A nanobody against an Acinetobacter SH3 domain-containing protein

The starting nanobody covers a tryptophan-rich surface of the target, an SH3 domain-containing protein from Acinetobacter. Charged and polar side chains border this aromatic patch.

Target sequence: MKFKVIKKYESQYKKPIVVTCGTKIEIGLEDEQWKGWFFCKTHDNRGWIPKQVIDFKSDTEGLIIKDYTAKELDAKKGDLIEKIVELNEWIWGVNQSTLDKGWIPLDVLQKCIEDK

Starting nanobody: QVQLQESGGGLVQAGGSLRLSCAKSGRTLGLNTMGWFRQAPGKEREFVAAIDLPEPITNYADSVKGRFTILRDKGMNTAYLQMNSLEPEDTAVYYCAAAYDFSSTESEYNFWGQGTQVTVSS

Co-folded model of the target and the binder:
């Protein structure tokens, strides 16, 4: 499924959190505007992680059950993004122009309807 | 794209109070710090206060400690600067800024608002 970028999206997030399956994390606040995103810490990093990749052991401790990075996807207006997964109003996708992968929010995207 | 919009500036008498707001629009997964800087006429822009939104943790310039308070909304998209006991030397353009890491250093801030004027008359 493809989306067209309707607003430029550029991220300056240089050190996004990266976690692998089995990583232990400290679980912090859930974003009140962005339901399903939790602020988490590892030994040497911190970042927002979608609840779908967390096995919650308690309110404050969890295990990662799928590899995840908070890396964001740079995109220019008019780029086409191939969706891989959609979580909590974001997609993890591929920019068809750059072949780069990352998270991009749905609010800068428009779903393509059989257009080319 | 992330955009920051300040509001709440204006003219106030010395000893008075003012609350600035900064609304962050657009979305990123890592932009966790908001800060306030100010620039008085003929001076370099200087740090005022910062908040690390998720904790939260705050830091203040020495010149405003005890008088200014930085706050966040529950949705972590708006930062406020409550300014009490204002003095004429607080007169400046106040800029909201956002950063990926908690810092008082201007060069660590990636996104900037256009500024709002605060004028403190004696």
């Amino acid at each position: 499924m493809k989306f067209k970028v309707i607003k430029k999206y550029e991220s300056q997030y240089k050190k996004p959190i990266v976690v692998t399956c089995g990583t232990k994390i400290e679980i912090g606040l859930e974003d009140e505007q962005w339901k399903g995103w939790f602020f988490c810490k590892t030994h040497d990093n911190r970042g927002w992680i979608p609840k779908q990749v967390i096995d919650f052991k308690s309110d404050t401790e969890g295990l990662i059950i799928k590899d995840y990075t908070a890396k964001e996807l740079d995109a220019k207006k008019g780029d086409l993004i191939e969706k891989i997964v959609e979580l909590n109003e974001w997609i993890w996708g591929v920019n068809q122009s750059t072949l780069d992968k990352g998270w991009i929010p749905l609010d800068v995207l428009q779903k393509c309807i059989e257009d080319k | 794209q992330v955009q920051l919009q300040e509001s709440g500036g204006g003219l106030v008498q010395a000893g008075g109070s003012l609350r600035l707001s900064c609304a962050k629009s657009g979305r990123t997964l890592g932009l966790n710090t908001m800060g306030w800087f100010r620039q008085a006429p003929g001076k370099e822009r200087e740090f005022v206060a910062a908040i690390d939104l998720p904790e939260p943790i705050t830091n203040y310039a020495d010149s405003v400690k005890g008088r200014f308070t930085i706050l966040r909304d529950k949705g972590m998209n708006t930062a406020y600067l409550q300014m009490n006991s204002l003095e004429p030397e607080d007169t400046a353009v106040y800029y909201c800024a956002a950063a990926y890491d908690f810092s008082s250093t201007e060069s660590e801030y990636n996104f900037w608002g256009q500024g709002t004027q605060v004028t403190v008359s004696s």

Both chains are numbered sequentially, without an antibody numbering scheme. All structures and effects described here are computed predictions, judged at the interface, and none is measured. Each design introduces substitutions into the template, the best nanobody so far, which changes only when a design improves on it.

Design 1. The substitution p.Pro54Asn replaces a CDR2 proline that rests against target Phe39. Seemingly, the variant's predicted affinity is far lower than the template's. No reliable binding mode emerges, perhaps because a polar amide suits the aromatic ring poorly and leaves the loop less constrained.

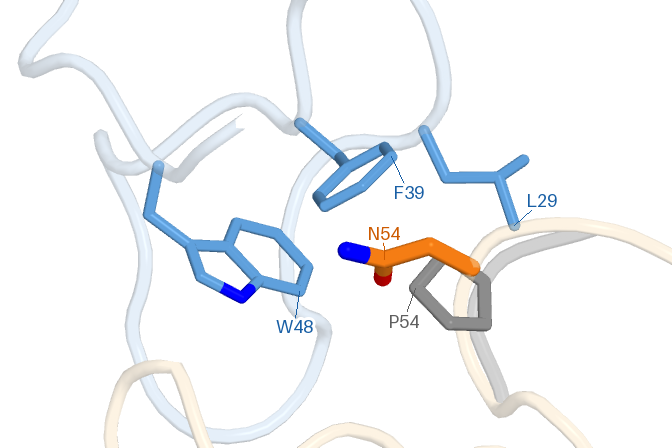
p.Pro54Asn overlaid on the earlier pose near target Leu29, Phe39 and Trp48, with the old side chain gray, the new one orange and target residues blue. The close-ups each come from a single predicted structure, whose polar contacts are dashed; the text follows the consensus of the predictions, so the two can differ.

Design 2. In CDR3, p.Tyr100Ser removes a ring that lies against target Gln12 and Tyr13 and hydrogen-bonds to the Gln12 backbone. The computed verdict is detrimental. The variant's placement is uncertain, and serine is probably too short to cover this loop.

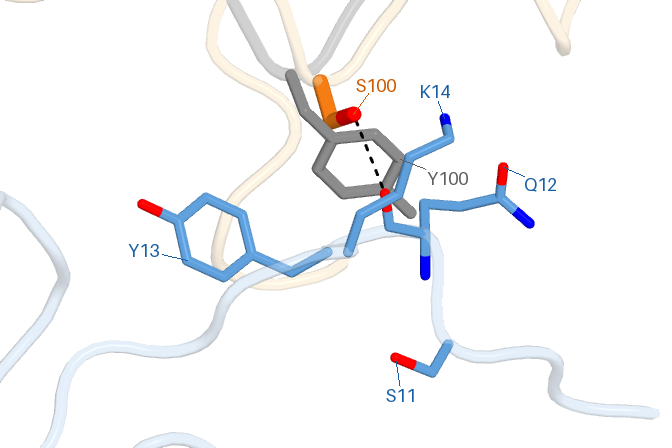
p.Tyr100Ser beside target Ser11, Gln12, Tyr13 and Lys14.

Design 3. Here p.Leu29Ala, p.Asp52Gly and p.Glu55Val are combined. Leu29, in CDR1, touches target Trp37, Ala70, Glu72, Trp90 and Trp103, while the CDR2 acids pair with target Arg46 and Lys41, respectively. The combination is expected to lower affinity sharply. No dependable pose remains, and the losses of nonpolar bulk and of charge cannot be weighed separately.

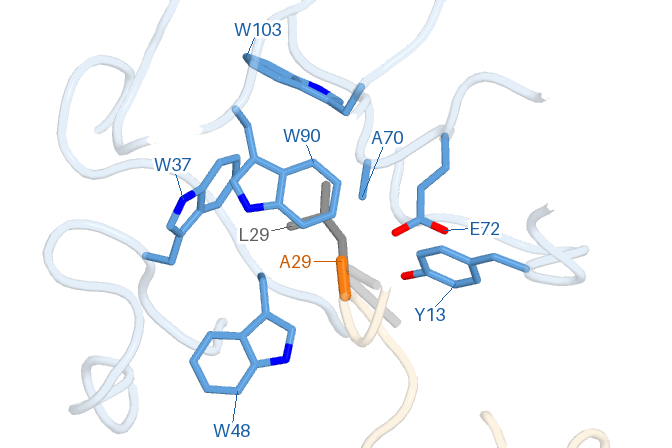
p.Leu29Ala overlaid on the earlier pose among target Trp37, Glu72, Trp90 and Trp103.

Design 4. The substitution p.Pro56Leu alters a CDR2 residue with no lasting target contact. It is classed as stabilizing for predicted binding and enters the template. Leu56 makes no steady contact either, but neighboring Glu55 now lies against target Phe39, suggesting an indirect effect through loop shape.

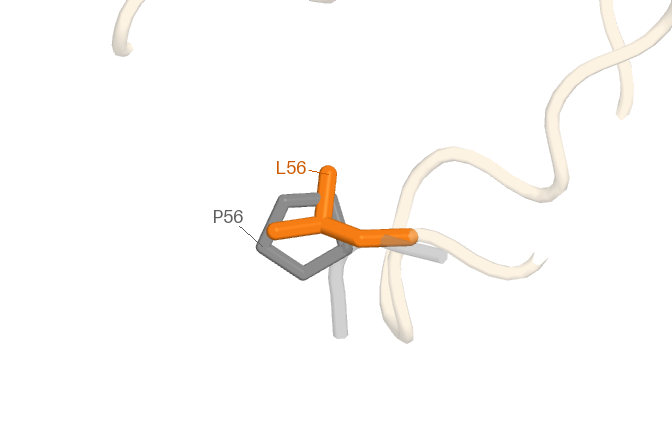
p.Pro56Leu, with no target residue near enough to be drawn.

Design 5. This design combines p.Gly26Arg, p.Leu29Trp and p.Tyr100His. Gly26, in CDR1, has no stable contact, Leu29 occupies the tryptophan patch, and Tyr100 covers target Ser11 to Tyr13. Predicted affinity turns out higher, and all three are retained. Arg26 hydrogen-bonds to the target's Lys8 backbone. Trp29 meets target Tyr13, Trp34, Trp37, Trp48 and Trp90 and hydrogen-bonds to target Asp31. His100 touches target Lys14 and hydrogen-bonds to both the backbone and side chain of target Gln12. This design alone cannot apportion the credit.

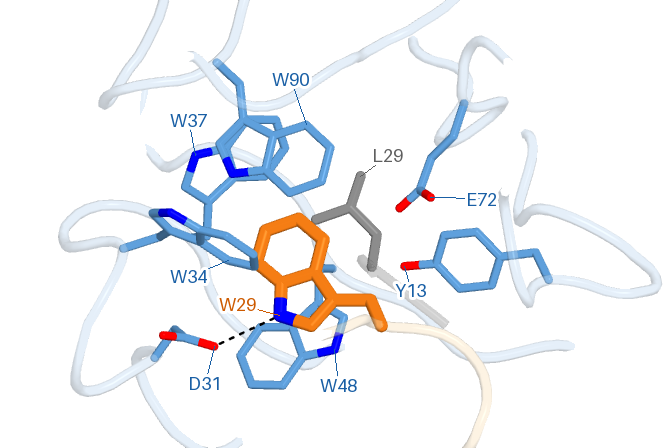
p.Leu29Trp among target Tyr13, Asp31, Trp34, Trp37, Trp48 and Trp90.

Design 6. In CDR3, p.Phe111Ile changes a residue that only grazes target Gln12. Compared with the template, the variant appears to have much lower modelled affinity. Isoleucine also grazes Gln12, but His100 loses its bond to that side chain, so the phenyl ring may help position CDR3.

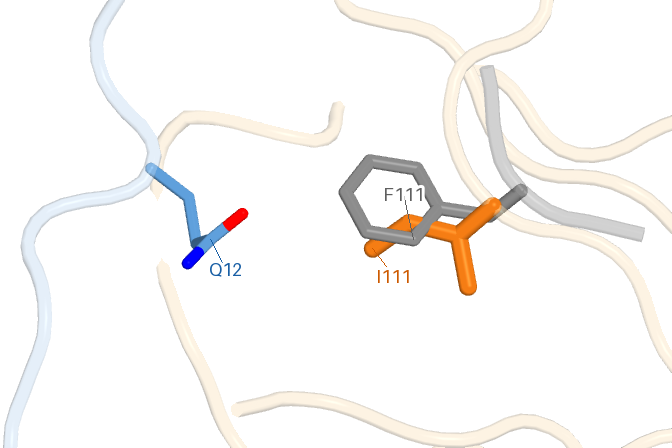
p.Phe111Ile near target Gln12.

Design 7. Next, p.Arg26Tyr and p.Gly30Phe in CDR1 accompany p.Phe111Ile. Arg26 bonds to the target's Lys8 backbone, Gly30 skims target Gln12 and Tyr13, and Phe111 skims Gln12. The prediction is strongly detrimental. No convincing complex forms, and since p.Phe111Ile is unfavorable alone, the effects of the new aromatic residues remain unresolved.

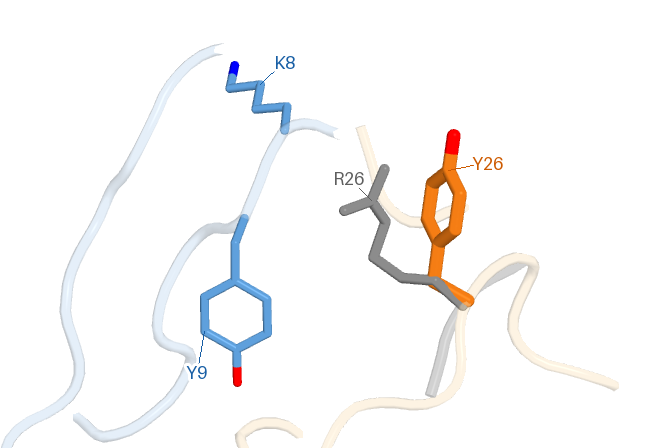
p.Arg26Tyr overlaid on the earlier pose near target Lys8 and Tyr9.

Design 8. The substitution p.Asn32Asp changes a CDR1 amide in marginal contact with target Arg46. It is expected to raise affinity and is carried forward. Asp32 forms a salt bridge with Arg46, plausibly because it adds a complementary charge with almost no change in shape.

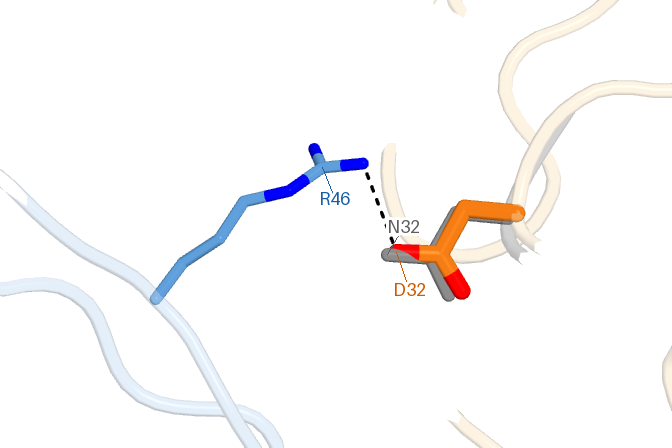
p.Asn32Asp beside target Arg46.

Design 9. In CDR1, p.Leu31Ala shortens a side chain resting on target Gln12. The variant counts as destabilizing for computed binding. Alanine hardly reaches Gln12, and His100 loses its bond to that side chain, suggesting that leucine holds the glutamine in place.

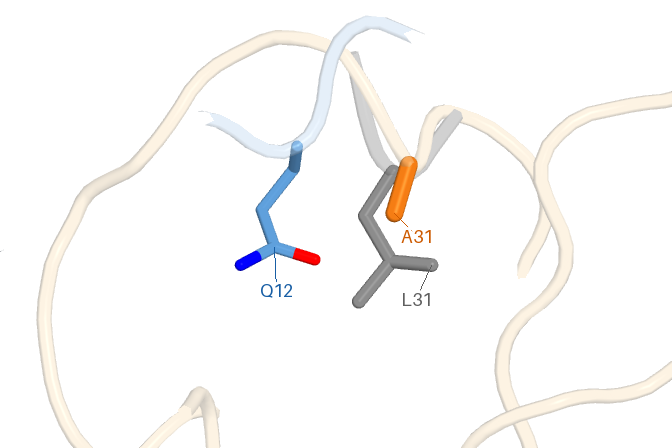
p.Leu31Ala near target Gln12.

Design 10. The reversion p.Arg26Gly removes an arginine that, in the current template, lies against target Tyr9 and pairs with target Asp107. Modelled affinity turns out far lower. No pose is reliably assigned, which suggests that this peripheral anchor has become important.

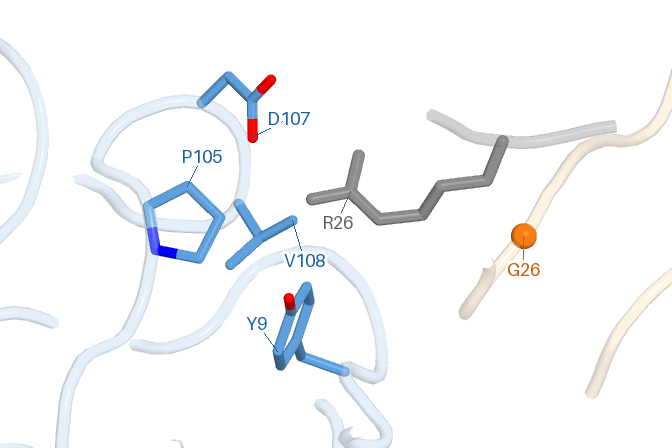
p.Arg26Gly overlaid on the earlier pose near target Tyr9, Pro105, Asp107 and Val108.

Design 11. With p.Trp29Met, the binder gives up the indole that sits among the target's aromatic rings and bonds to target Asp31. Its predicted affinity is seemingly far below the template's. The binding mode becomes uncertain; flexible methionine presumably replaces neither the broad ring nor its hydrogen-bond donor.

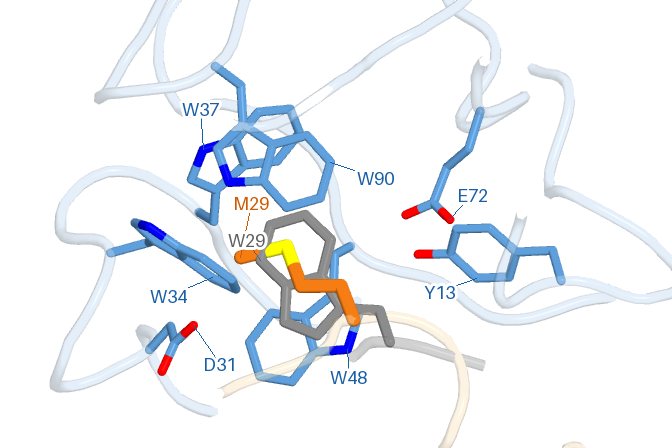
p.Trp29Met among target Asp31, Trp34, Trp37, Trp48 and Trp90.

Design 12. The reversion p.Trp29Leu exchanges the same indole, with its aromatic contacts and hydrogen bond, for the original residue. The computed verdict is severely detrimental. Leucine still touches the target's tryptophans but loses target Tyr13 and the bond to target Asp31, while binder Asp32 parts from target Arg46. Nonpolar character alone thus seems insufficient in this template.

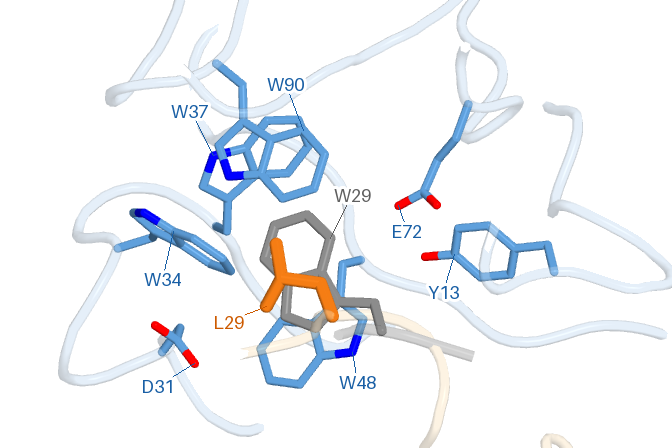
p.Trp29Leu among target Tyr13, Asp31, Trp34, Trp37, Trp48 and Trp90.

Design 13. Within CDR1, p.Arg27Gly, p.Gly30Ala and p.Leu31Phe are made together. Arg27 pairs with target Asp31 and lies along target Gln33 and Trp34, Gly30 skims the Gln12 loop, and Leu31 rests on target Gln12. The set is expected to lower affinity greatly. No trustworthy pose results; the missing charge or crowding could contribute, but neither is isolated.

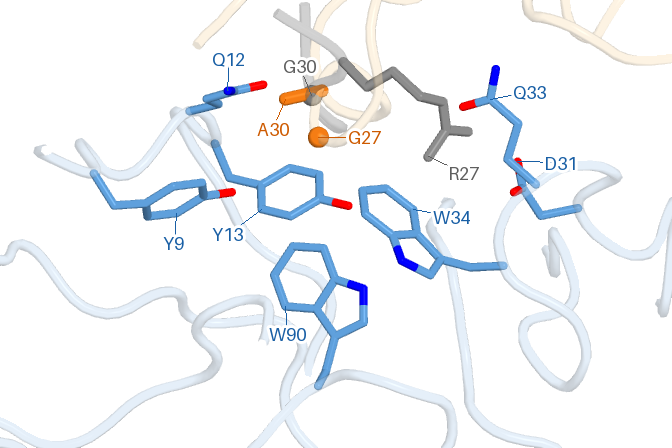
p.Arg27Gly and p.Gly30Ala near target Gln12, Tyr13, Asp31, Gln33 and Trp34.

Design 14. The substitution p.Thr28Ile alters a CDR1 residue that touches target Gln12. It is classed as stabilizing for predicted binding and joins the template. Ile28 keeps that contact and reaches target Tyr9, probably because it retains threonine's branching while adding nonpolar surface. Binder Met76 and Phe111 settle against target Leu29 and Gln12, respectively, although His100 loses its bond to the Gln12 backbone.

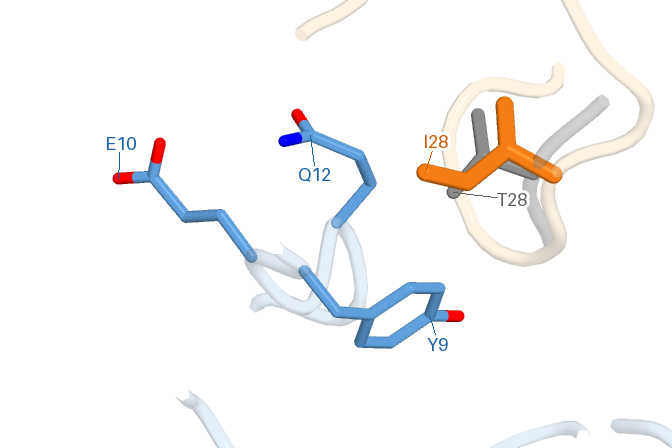
p.Thr28Ile beside target Tyr9, Glu10 and Gln12.

Design 15. With p.Arg26Ile, a branched hydrocarbon replaces the arginine that meets target Tyr9 and Asp107. Computed affinity turns out lower. Ile26 finds no steady partner, and Trp29 loses contact with target Tyr13. As with glycine, a lack of reach and positive charge is the likely cause.

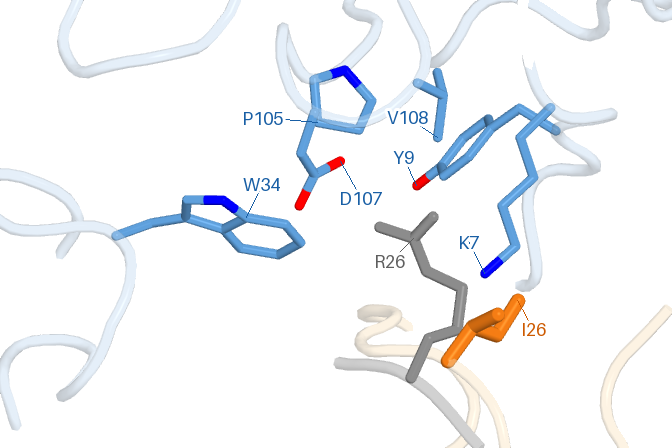
p.Arg26Ile near target Tyr9, Pro105 and Asp107.

Design 16. The substitution p.Leu31Ile swaps the leucine on target Gln12 for its isomer. Relative to the template, predicted affinity appears much lower. Ile31 still touches Gln12, but binder Ile28, Glu55 and Met76 lose their packing on target Tyr9, Phe39 and Leu29, respectively. Branching nearer the backbone may shift the whole binder; with the alanine result, this suggests that both size and shape matter.

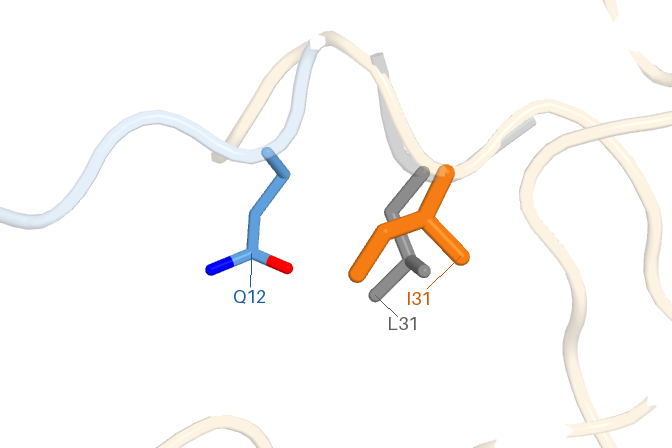
p.Leu31Ile beside target Gln12.

Design 17. In p.Arg27Phe, a ring replaces the arginine that pairs with target Asp31 and lines target Gln33 and Trp34. The modelled effect is highly detrimental. Phe27 touches target Asp31, Trp34 and Trp48 but cannot form the salt bridge, and Ile28, Met76 and Phe111 lose contacts. Aromatic packing apparently does not compensate for the charge.

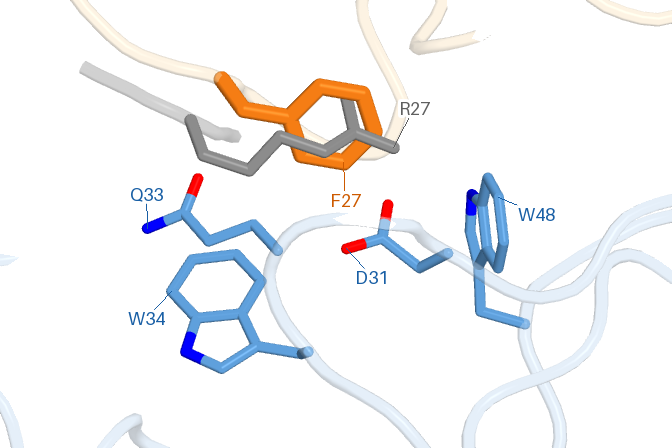
p.Arg27Phe among target Asp31, Gln33, Trp34 and Trp48.

Design 18. The reversion p.His100Tyr replaces the histidine that hydrogen-bonds to target Gln12 and touches target Lys14. It is expected to lower affinity markedly. No well-defined pose is found. Tyrosine is accommodated in the starting nanobody, so the smaller imidazole may specifically suit the remodelled interface.

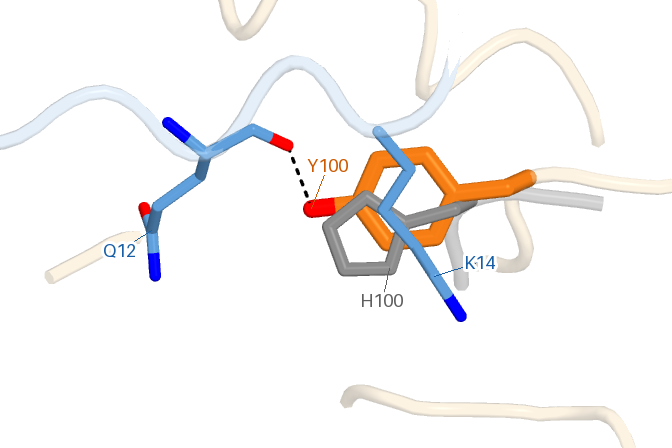
p.His100Tyr near target Gln12 and Lys14.

The best nanobody overall is design 14, which carries p.Gly26Arg, p.Thr28Ile, p.Leu29Trp, p.Asn32Asp, p.Pro56Leu and p.Tyr100His. Its interface is confidently modelled, and its predicted binding is far better than the starting nanobody's.

Final sequence: QVQLQESGGGLVQAGGSLRLSCAKSRRIWGLDTMGWFRQAPGKEREFVAAIDLPELITNYADSVKGRFTILRDKGMNTAYLQMNSLEPEDTAVYYCAAAHDFSSTESEYNFWGQGTQVTVSS

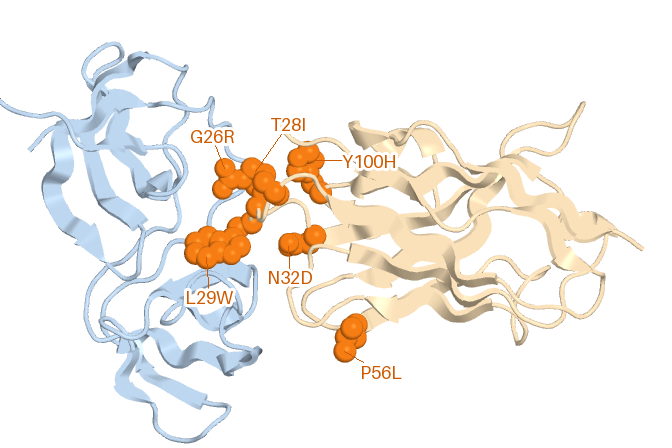
The final complex, with the target pale blue, the binder pale orange and side chains that differ from the start as orange spheres.

For this target, the predictions favor an interface led by CDR1, with tryptophan at binder position 29 filling the aromatic patch and donating a hydrogen bond to target Asp31. Around it they favor complementary charges: arginines at 26 and 27 for target Asp107 and Asp31, and aspartate at 32 for target Arg46. Binder Asp52 and Glu55 also pair with the target's Arg46 and Lys41 patch, although neither is varied alone. Target Gln12 is best enclosed by binder Ile28, Leu31, His100 and Phe111, with Ile28 extending to target Tyr9. In CDR2, the models prefer proline at 54 against target Phe39 and leucine at 56, which seems to act indirectly. They disfavor uncharged replacements for the two arginines, aliphatic residues at 29, a shorter or differently branched side chain at 31, asparagine at 54, serine or a return to tyrosine at 100, and isoleucine at 111.